Target, an NAD(P)-dependent alcohol dehydrogenase from Bacteroidota: MGTFVGLHGRALLLTALQALLTHGQLKEGESVLINGSSGGVGHFAVQIAKAYGAKVTAVCSSKNINFVKALGADQVVAYDKESIHHHDGHYNLIINTHGNLSYKDYKRMGQRGVIVGFTTMGHMTSLLLQGRISKFPLAQFTAEANTADLETLAFLIRDRKIRVHLEKTYSYKEIPEAISYIEAMRTRGKVAMVWESVAGTEEVDAGRNITYS
Starting binder, a nanobody of 124 residues, numbered straight along the chain: QVQLVESGGGLVQPGGSLRLSCAASGFTSSLFSDGWFRQDPGKEREFVAALRWSGGRTAYADSVKGRFTISRDNAKNTLYLQMNNPKPEDTAVYYCARALFFKSEYSPSNVDYWGQGTQVTVSS

Modelled complex:
């Protein structure tokens, strides 16, 4: 199980860590709802939040309930069984990796939120403006590598506080399409990144296969 | 590889003061909780004080509350235990401890890294 993690996996880990701790200001014992919990960022966010003593509610499709529970989720909301837009749970922190939450969703469900995924620049900008006007803490960020965060991630992996999920694999033929899509999104601006979740493709690991043991 | 090295132990008179230090190396992250535990021969390590990873919150064992103070100098990556008005029953080996987080019971089994320990002896 070497220390090697693909370049893509490192970015997902860093995004999850910073969304929770740097920008989400997670405190031990707090409750967090993670929308998109079976996705690339989301499945790491579930594990990291749990490793730091949070109470985790994972939002995913019903087919992924067992997967997110195995990662440590305390509760699961299956969005194909219960609309997230009508979910009445209340949490200290909302982490949205999917980009489908409105400002009303954040305010209804959380004391504060972090935008990790979003569908359009206009939607993201509207969310941030509404949060500023109503003084609802809502953050957006671009993940940035730094020594302390990389050391934390290395510890979490080495000491098995989190697992690199190996259930999904991608052929090397699929990597060019994913890279082209990401690059197309980059040319639109530097403020926003769009995380698009296609079943089984968002966990591309630079030509390495990762398998559950 | 995190290394925790205690210093400052020794002999102290009742009513005096002593300051223990724990220098952390090999790790710059502040996303950990730090603490002090102590151990009598033949007994399990017992909680003394903690500084939690979130919010700088402190906790103390009832037996030392009001007398001992935990603090951390982030610039020096050093944890301290200021021991004021020590009593003979405070005689023990004191261990620096680091954990991802401490559960409310502060069990030694939650600790991820231990220092080597430093002897504190309070003369009777």
């Amino acid at each position: 199980m070497g220390t090697f993690v693909g370049l893509h996996g490192r970015a997902l880990l860093l995004t999850a860590l910073q969304a929770l701790l740097t920008h989400g200001q997670l405190k031990e014992g707090e409750s967090v709802l993670i929308n998109g919990s079976s996705g690339g960022v989301g499945h790491f966010a579930v594990q990291i939040a749990k490793a730091y003593g949070a109470k985790v509610t994972a939002v995913c499709s019903s087919k992924n309930i067992n997967f997110v529970k195995a990662l440590g989720a305390d509760q699961v909301v299956a969005y194909d069984k219960e609309s997230i837009h009508h979910h009445d749970g209340h949490y200290n922190l909302i982490i949205n990796t999917h980009g489908n939450l409105s400002y009303k969703d954040y305010k209804r469900m959380g004391q504060r939120g972090v935008i990790v995924g979003f569908t359009t620049m206009g939607h993201m900008t509207s969310l941030l403006l509404q949060g500023r006007i109503s003084k609802f803490p809502l953050a957006q960020f671009t993940a940035e590598a730094n020594t302390a965060d990389l050391e934390t991630l290395a510890f979490l992996i080495r000491d098995r506080k989190i697992r690199v999920h190996l259930e999904k694999t991608y052929s090397y033929k699929e990597i060019p399409e994913a890279i082209s899509y990401i690059e197309a999104m980059r040319t639109r601006g530097k403020v926003a990144m769009v995380w698009e979740s296609v079943a089984g493709t968002e966990e591309v690991d630079a030509g390495r296969n990762i398998t559950y043991s | 590889q995190v290394q925790l090295v205690e210093s400052g132990g020794g002999l102290v008179q009742p009513g005096g003061s002593l300051r223990l230090s724990c220098a952390a190396s090999g790790f710059t992250s502040s996303l950990f909780s730090d603490g002090w535990f102590r151990q009598d021969p033949g007994k399990e390590r017992e909680f003394v004080a903690a500084l939690r990873w979130s919010g700088g919150r402190t906790a103390y064992a009832d037996s030392v509350k009001g007398r001992f103070t935990i603090s951390r100098d982030n610039a020096k990556n050093t944890l301290y235990l200021q021991m004021n008005n020590p009593k003979p029953e405070d005689t023990a080996v004191y261990y620096c401890a680091r954990a991802l987080f401490f559960k409310s019971e502060y069990s030694p089994s939650n600790v991820d890294y231990w220092g080597q320990g430093t002897q504190v002896t309070v003369s009777s």

Every structure and every binding outcome described here is computed; none has been measured.

The modelled site on the target combines a greasy surface with charged edges. Leu17, Leu21, Ala51, Tyr52, Phe155 and Leu156 offer nonpolar or aromatic surface. Around them lie acidic Glu28, Asp149, Glu151 and Asp159, and basic Lys27, Arg158 and Lys161. The binder meets this site with all three of its variable loops, CDR1, CDR2 and CDR3. In the starting design, its Leu31, Trp53, Leu100 and Phe101 cover the greasy part, its Arg52 pairs with target Glu28, and its Asp112 pairs with target Lys161.

Could you say whether the binder attaches to the target better than before after Leu31→Phe in CDR1, Arg52→Lys in CDR2 and Ser104→Lys in CDR3?

Prediction: Yes, it attaches better, and this becomes the best design so far. Leu31 touches target Leu21 and Tyr52; Phe31 keeps both, along with its backbone hydrogen bond to Tyr52, and adds Thr152. Lys52 preserves the salt bridge to Glu28, while residue 104 has no steady target contact before or after. The broader aromatic ring may help, but the three substitutions arrive together, so none can be credited alone.

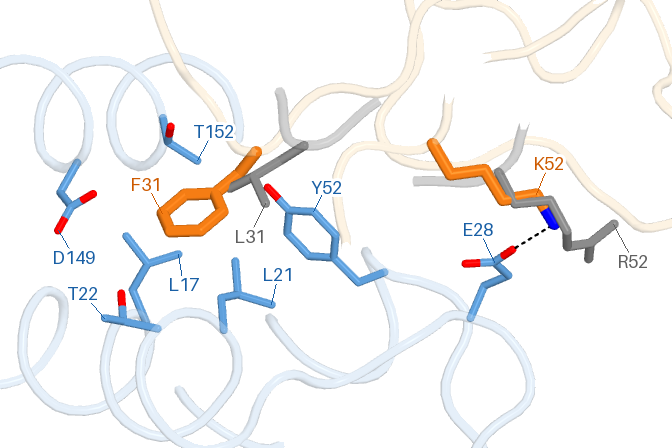
Leu31→Phe and Arg52→Lys, with the old side chains gray, the new ones orange and target residues including Leu21, Glu28, Tyr52 and Thr152 blue. The close-ups each come from a single predicted structure, whose polar contacts are dashed; the text follows the consensus of the predictions, so the two can differ.

Does Leu100→Phe, in CDR3, weaken or strengthen binding to the target?

Prediction: Weakens, by a large margin, so the best design so far stays. Leu100 nestles against target Ala51, Tyr52, Phe155, Leu156 and Lys161. With Phe100, the model finds no placement it can trust. A likely reason is size: the ring is bulkier than the leucine these neighbours surround.

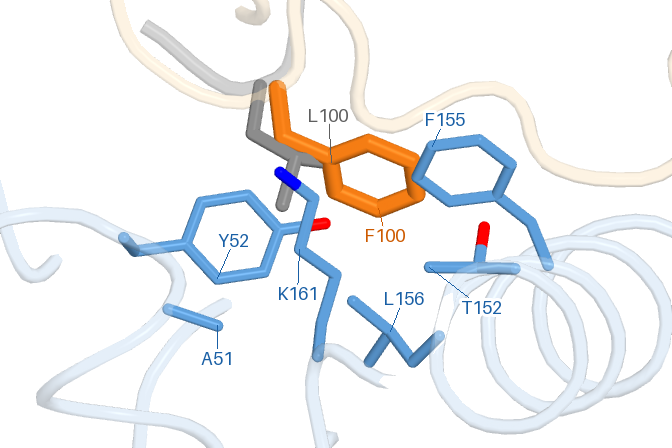
Leu100→Phe, laid onto the earlier design's pose, near target Ala51, Tyr52, Phe155, Leu156 and Lys161.

What verdict would you give the trio Phe31→Leu, Leu100→Pro and Phe101→Leu for binding the target?

Prediction: Unfavourable; binding goes down sharply, and the trio is dropped. Phe31 and Phe101 both touch target Tyr52, with Phe31 also reaching Leu21 and Thr152, and Phe101 reaching Glu28 and Gly53. Leu100 fills the space between Ala51 and Phe155. No reliable arrangement survives the changes. Losing two aromatic rings and adding a rigid proline could each contribute, but the test cannot separate them.

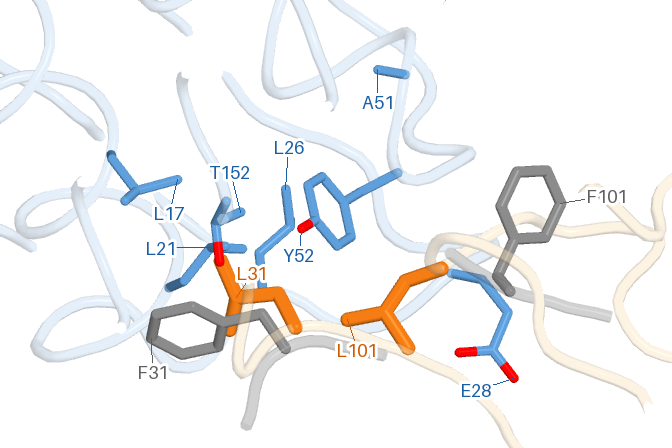
Phe31→Leu and Phe101→Leu, laid onto the earlier design's pose, near target Leu21, Glu28, Tyr52 and Thr152.

Tell me whether Lys52→Ile, Leu100→Pro and Pro108→Ile, made together, affect how the binder binds the target.

Prediction: It seems to: binding weakens greatly, and the best design so far is unchanged. Lys52 holds a salt bridge to target Glu28, which uncharged isoleucine cannot form. Leu100 gives up its greasy side chain for proline, and Pro108 has no steady target contact to begin with. The modelled complex loses its definition, though the share owed to each substitution is unknown.

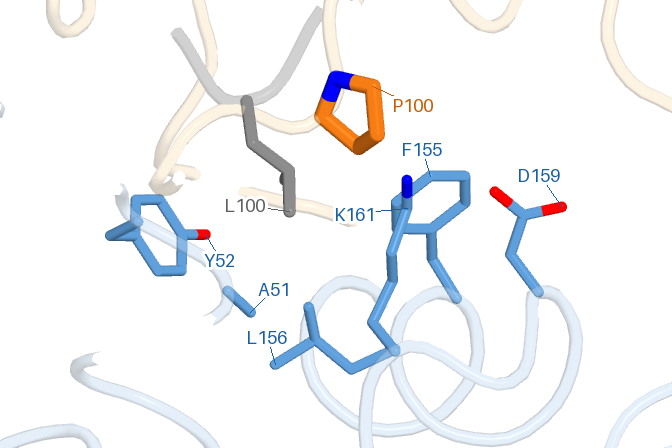
Leu100→Pro, laid onto the earlier design's pose, near target Ala51, Tyr52, Phe155, Leu156 and Lys161.

Would swapping the best design so far for the Ser54→Leu variant, altered in CDR2, improve our hit against the target?

Prediction: No, a large setback, and Ser54 stays. This small polar residue rests against target Lys27. The leucine variant yields no dependable pose, so its actual contacts cannot be read. One plausible reason is that a bulkier, greasy side chain suits the space beside a charged lysine poorly.

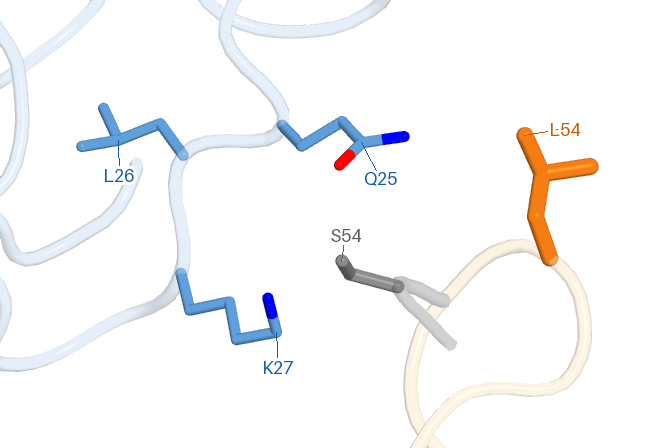
Ser54→Leu, laid onto the earlier design's pose, near target Gln25, Leu26 and Lys27.

Is the Leu100→Tyr variant predicted to bind the target more strongly?

Prediction: No, it appears to bind far more weakly, so Leu100 remains. Leucine's contacts with Ala51, Tyr52, Phe155, Leu156 and Lys161 are replaced by an interface the model cannot settle. Tyrosine, like phenylalanine at this position, is larger than leucine, so crowding is a reasonable inference.

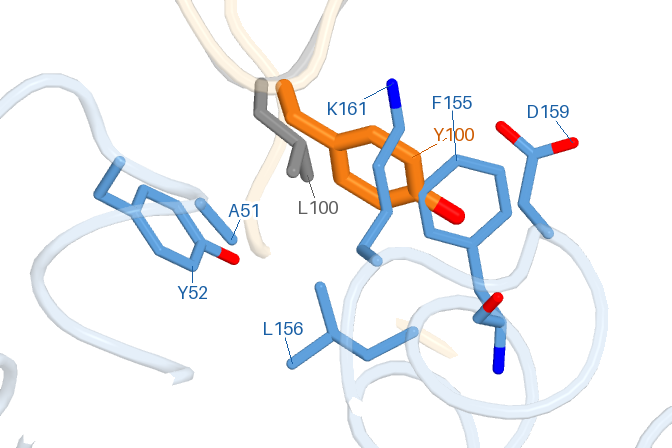
Leu100→Tyr, laid onto the earlier design's pose, near target Ala51, Tyr52, Phe155, Leu156 and Lys161.

Could you say whether Ser29→Tyr, Arg57→Asn and Leu100→Thr, one in each variable loop, leave the binder attached to the target better than before?

Prediction: No, it attaches much less well, and the trio is set aside. Ser29 hydrogen-bonds to target Thr152, Arg57 forms a salt bridge with Glu28 and touches Lys27, and Leu100 supplies greasy contact. Asparagine removes a positive charge and threonine is more polar than leucine, so both losses may matter. With no trustworthy pose, the blame stays shared.

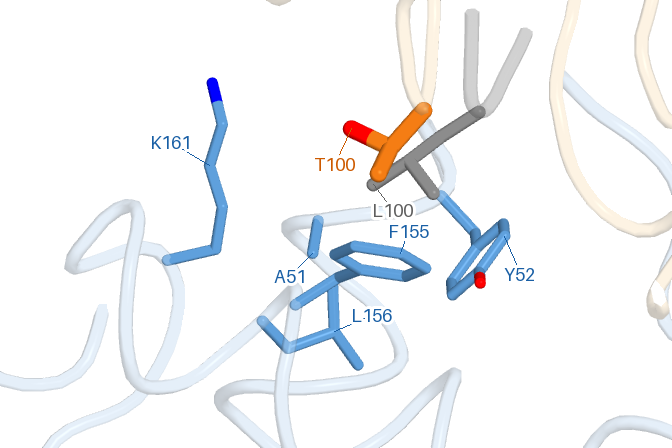
Leu100→Thr near target Ala51, Tyr52, Phe155, Leu156 and Lys161.

Does Phe31→Gly, in CDR1, weaken or strengthen binding to the target?

Prediction: Weakens, and heavily; Phe31 is kept. The phenylalanine covers target Leu21, Tyr52 and Thr152, and its backbone hydrogen-bonds to Tyr52. Glycine has no side chain to cover that surface, which probably explains why the predicted complex falls apart. Here the substitution stands alone, so the effect belongs to position 31.

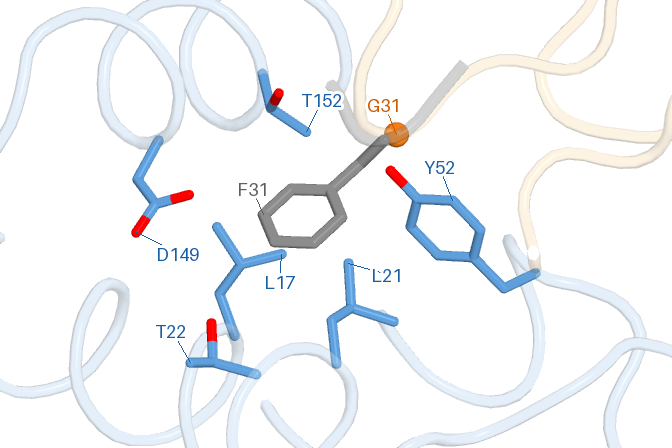
Phe31→Gly near target Leu17, Leu21, Tyr52 and Thr152.

What verdict would you give Phe31→Gly combined with Phe102→His and Tyr113→Asn for binding the target?

Prediction: Unfavourable; binding goes down by a wide margin, and the best design so far stands. Phe31→Gly is already strongly harmful alone, enough to account for a collapse. Phe102 only grazes target Glu28, whereas Tyr113 rests on Phe155 and hydrogen-bonds to Arg158. What histidine and asparagine add to the damage cannot be told.

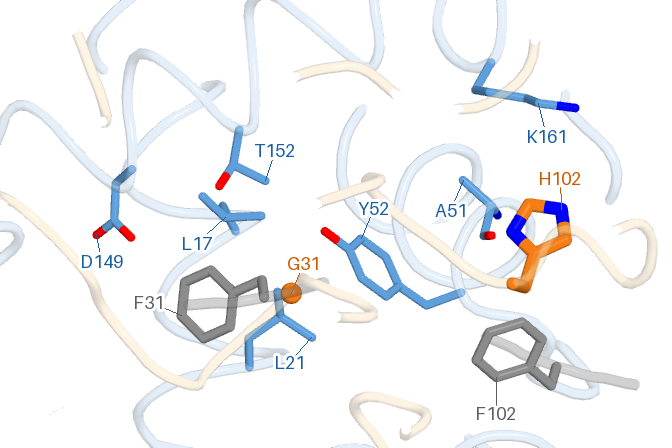
Phe31→Gly and Phe102→His, with target residues including Leu21, Ala51, Tyr52 and Thr152.

Tell me whether the CDR3 set Leu100→Val, Asp112→Asn and Tyr113→Leu affects how the binder binds the target.

Prediction: It seems to: binding weakens, plainly but without the pose being lost. The set is not carried forward. Val100 keeps most of leucine's contacts but misses Lys161. Asn112 trades the salt bridge with Lys161 for a hydrogen bond to Asp159, and Leu113 loses tyrosine's contacts with Phe155 and Arg158. The lost charge pairing is a likely contributor, though not an isolated one.

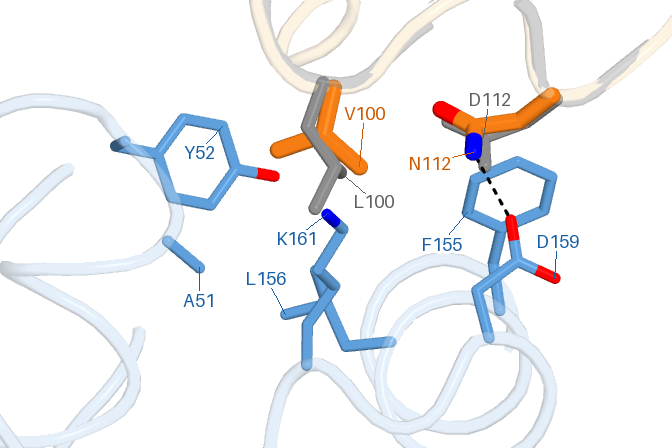
Leu100→Val and Asp112→Asn, with the old binder laid onto the new pose, near target Phe155, Leu156, Asp159 and Lys161.

Would swapping the best design so far for the Ser30→Arg variant, altered in CDR1, improve our hit against the target?

Prediction: Yes, an improvement, and Arg30 is carried forward. Ser30 has no steady target contact. Arg30 reaches Ala148, forms a salt bridge with Asp149 and makes a backbone hydrogen bond to Thr152. The positive charge meeting an acidic residue is the probable gain, and it outweighs the loss of Ser29's hydrogen bond to Thr152.

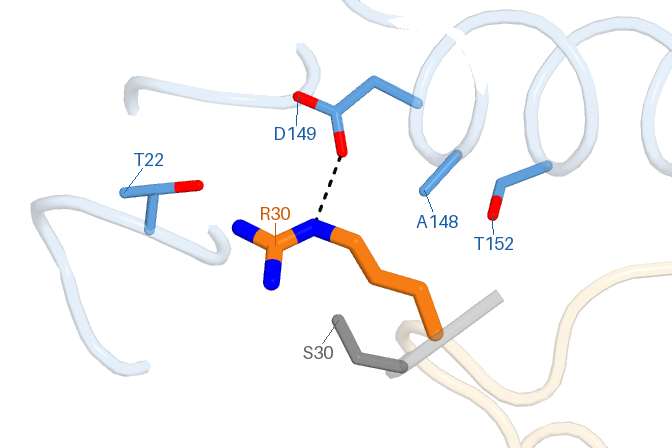
Ser30→Arg near target Thr22, Ala148, Asp149 and Thr152.

Is the variant with Ser54→Arg, Glu105→Arg and Asp112→Phe predicted to bind the target more strongly?

Prediction: No, it appears to bind more weakly, so the best design so far, now with Arg30, is retained. Arg54 gains a hydrogen bond to the backbone of target Gln25 but sits close to Lys27, a like charge. Residue 105 lacks steady contact either way. Phe112 cannot replace aspartate's salt bridge to Lys161, and Leu100 loses touch with Phe155 and Lys161. These charge problems fit the decline, but their separate weights are unknown.

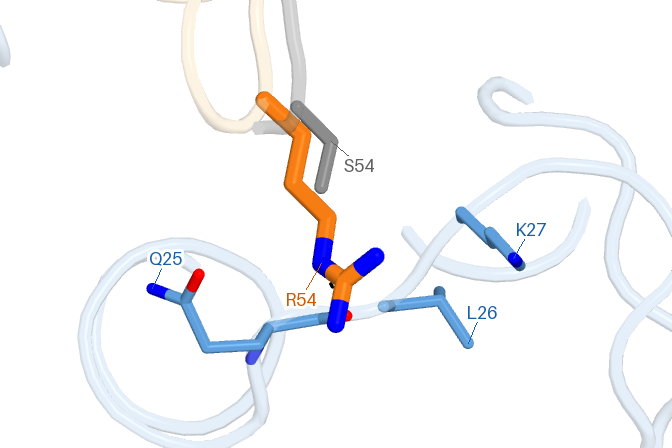
Ser54→Arg near target Gln25, Leu26 and Lys27.

Could you say whether the binder attaches to the target better than before with Arg30→Gln, Phe101→Tyr and Asp112→Gly?

Prediction: No, it attaches far less well, and all three are rejected. Gln30 loses the salt bridge to Asp149, and Gly112 loses the one to Lys161. Tyr101 keeps Phe101's contacts with Glu28, Tyr52 and Gly53 and adds Ala51. New hydrogen bonds from Thr28 and Ser29 to Glu151 do not make up the difference. Losing two charge pairs is a sensible explanation, but the effect of Tyr101 itself stays hidden.

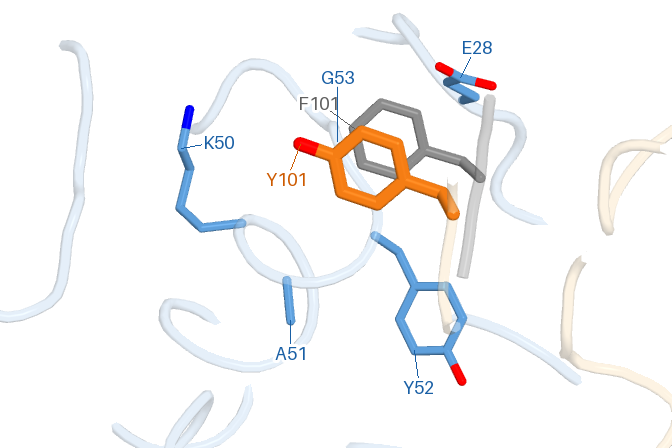
Phe101→Tyr near target Glu28, Ala51, Tyr52 and Gly53.

Does Ser54→Gly, in CDR2, weaken or strengthen binding to the target?

Prediction: Strengthens, and Gly54 joins the best design so far. Ser54 makes only glancing contact with target Gln25, Leu26 and Lys27; Gly54 merely grazes Lys27. The contacts therefore do not explain the gain. At most, it suggests that this spot does not need a side chain.

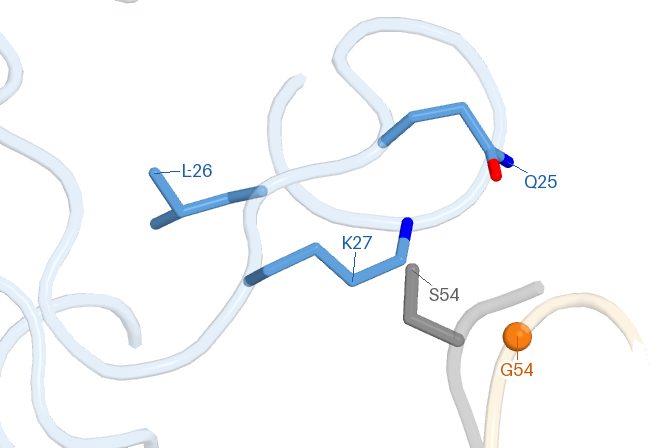
Ser54→Gly near target Gln25, Leu26 and Lys27.

What verdict would you give Phe102→Tyr, in CDR3, for binding the target?

Prediction: Unfavourable; binding goes down severely, and Phe102 stays. Phenylalanine has only a slight contact with target Glu28, yet adding tyrosine's hydroxyl leaves the model without a convincing pose. So small a contact does not explain so large a drop, and the cause remains open.

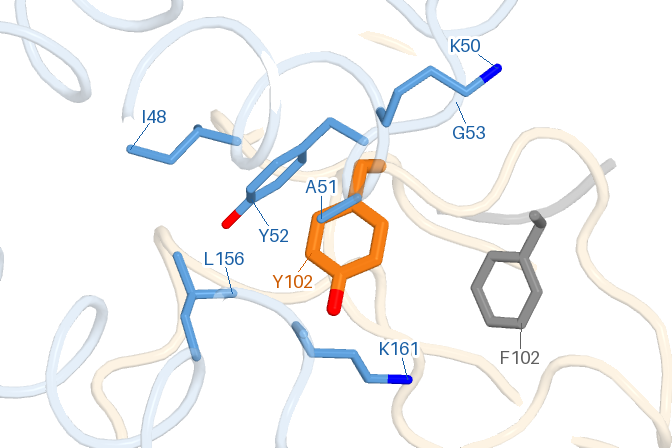
Phe102→Tyr, laid onto the earlier design's pose, with target residues including Lys50, Tyr52, Gly53 and Leu156.

The overall best is the design with Phe31, Lys52, Lys104, Arg30 and Gly54. It is predicted to bind far better than the starting binder, though its modelled interface earns only moderate confidence.

Final binder: QVQLVESGGGLVQPGGSLRLSCAASGFTSRFFSDGWFRQDPGKEREFVAALKWGGGRTAYADSVKGRFTISRDNAKNTLYLQMNNPKPEDTAVYYCARALFFKKEYSPSNVDYWGQGTQVTVSS

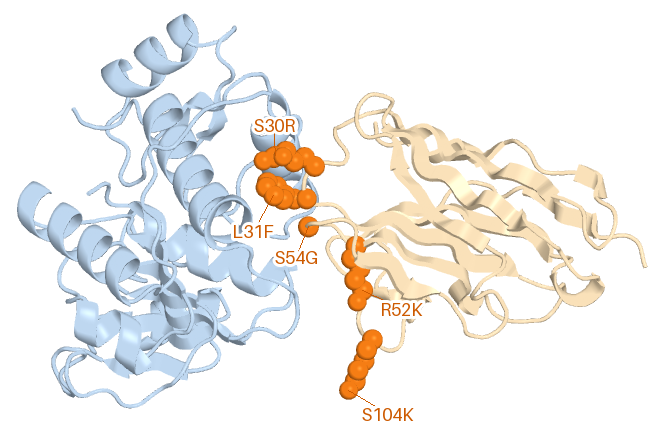
The whole final complex, with the target pale blue, the binder pale orange and the side chains that differ from the start shown as orange spheres.

What does this target want from a binder? The predictions favor a greasy centre held by matched charges. Position 100 favors leucine: phenylalanine and tyrosine fail alone, while proline, threonine and valine appear only in losing combinations. Position 31 favors phenylalanine over glycine, with leucine less certain because it is never tested by itself in the improved design. Phe101 also covers Tyr52, but its replacements are tested only in company.

Around that centre, a positive side chain at position 30 suits Asp149, and positive residues at 52 and 57 suit Glu28. A negative one at 112 suits Lys161; asparagine, phenylalanine and glycine there all occur in weaker designs, always alongside other changes. Tyr113 probably helps through Phe155 and Arg158, with the same caution. Near Lys27, position 54 favors glycine; leucine is strongly unfavourable, and arginine belongs to a losing set. Phe102 is best left alone, even though its visible contact is slight. Above all, the predictions advise against enlarging residue 100, stripping the ring from residue 31, or giving up the charge pairs at the edges.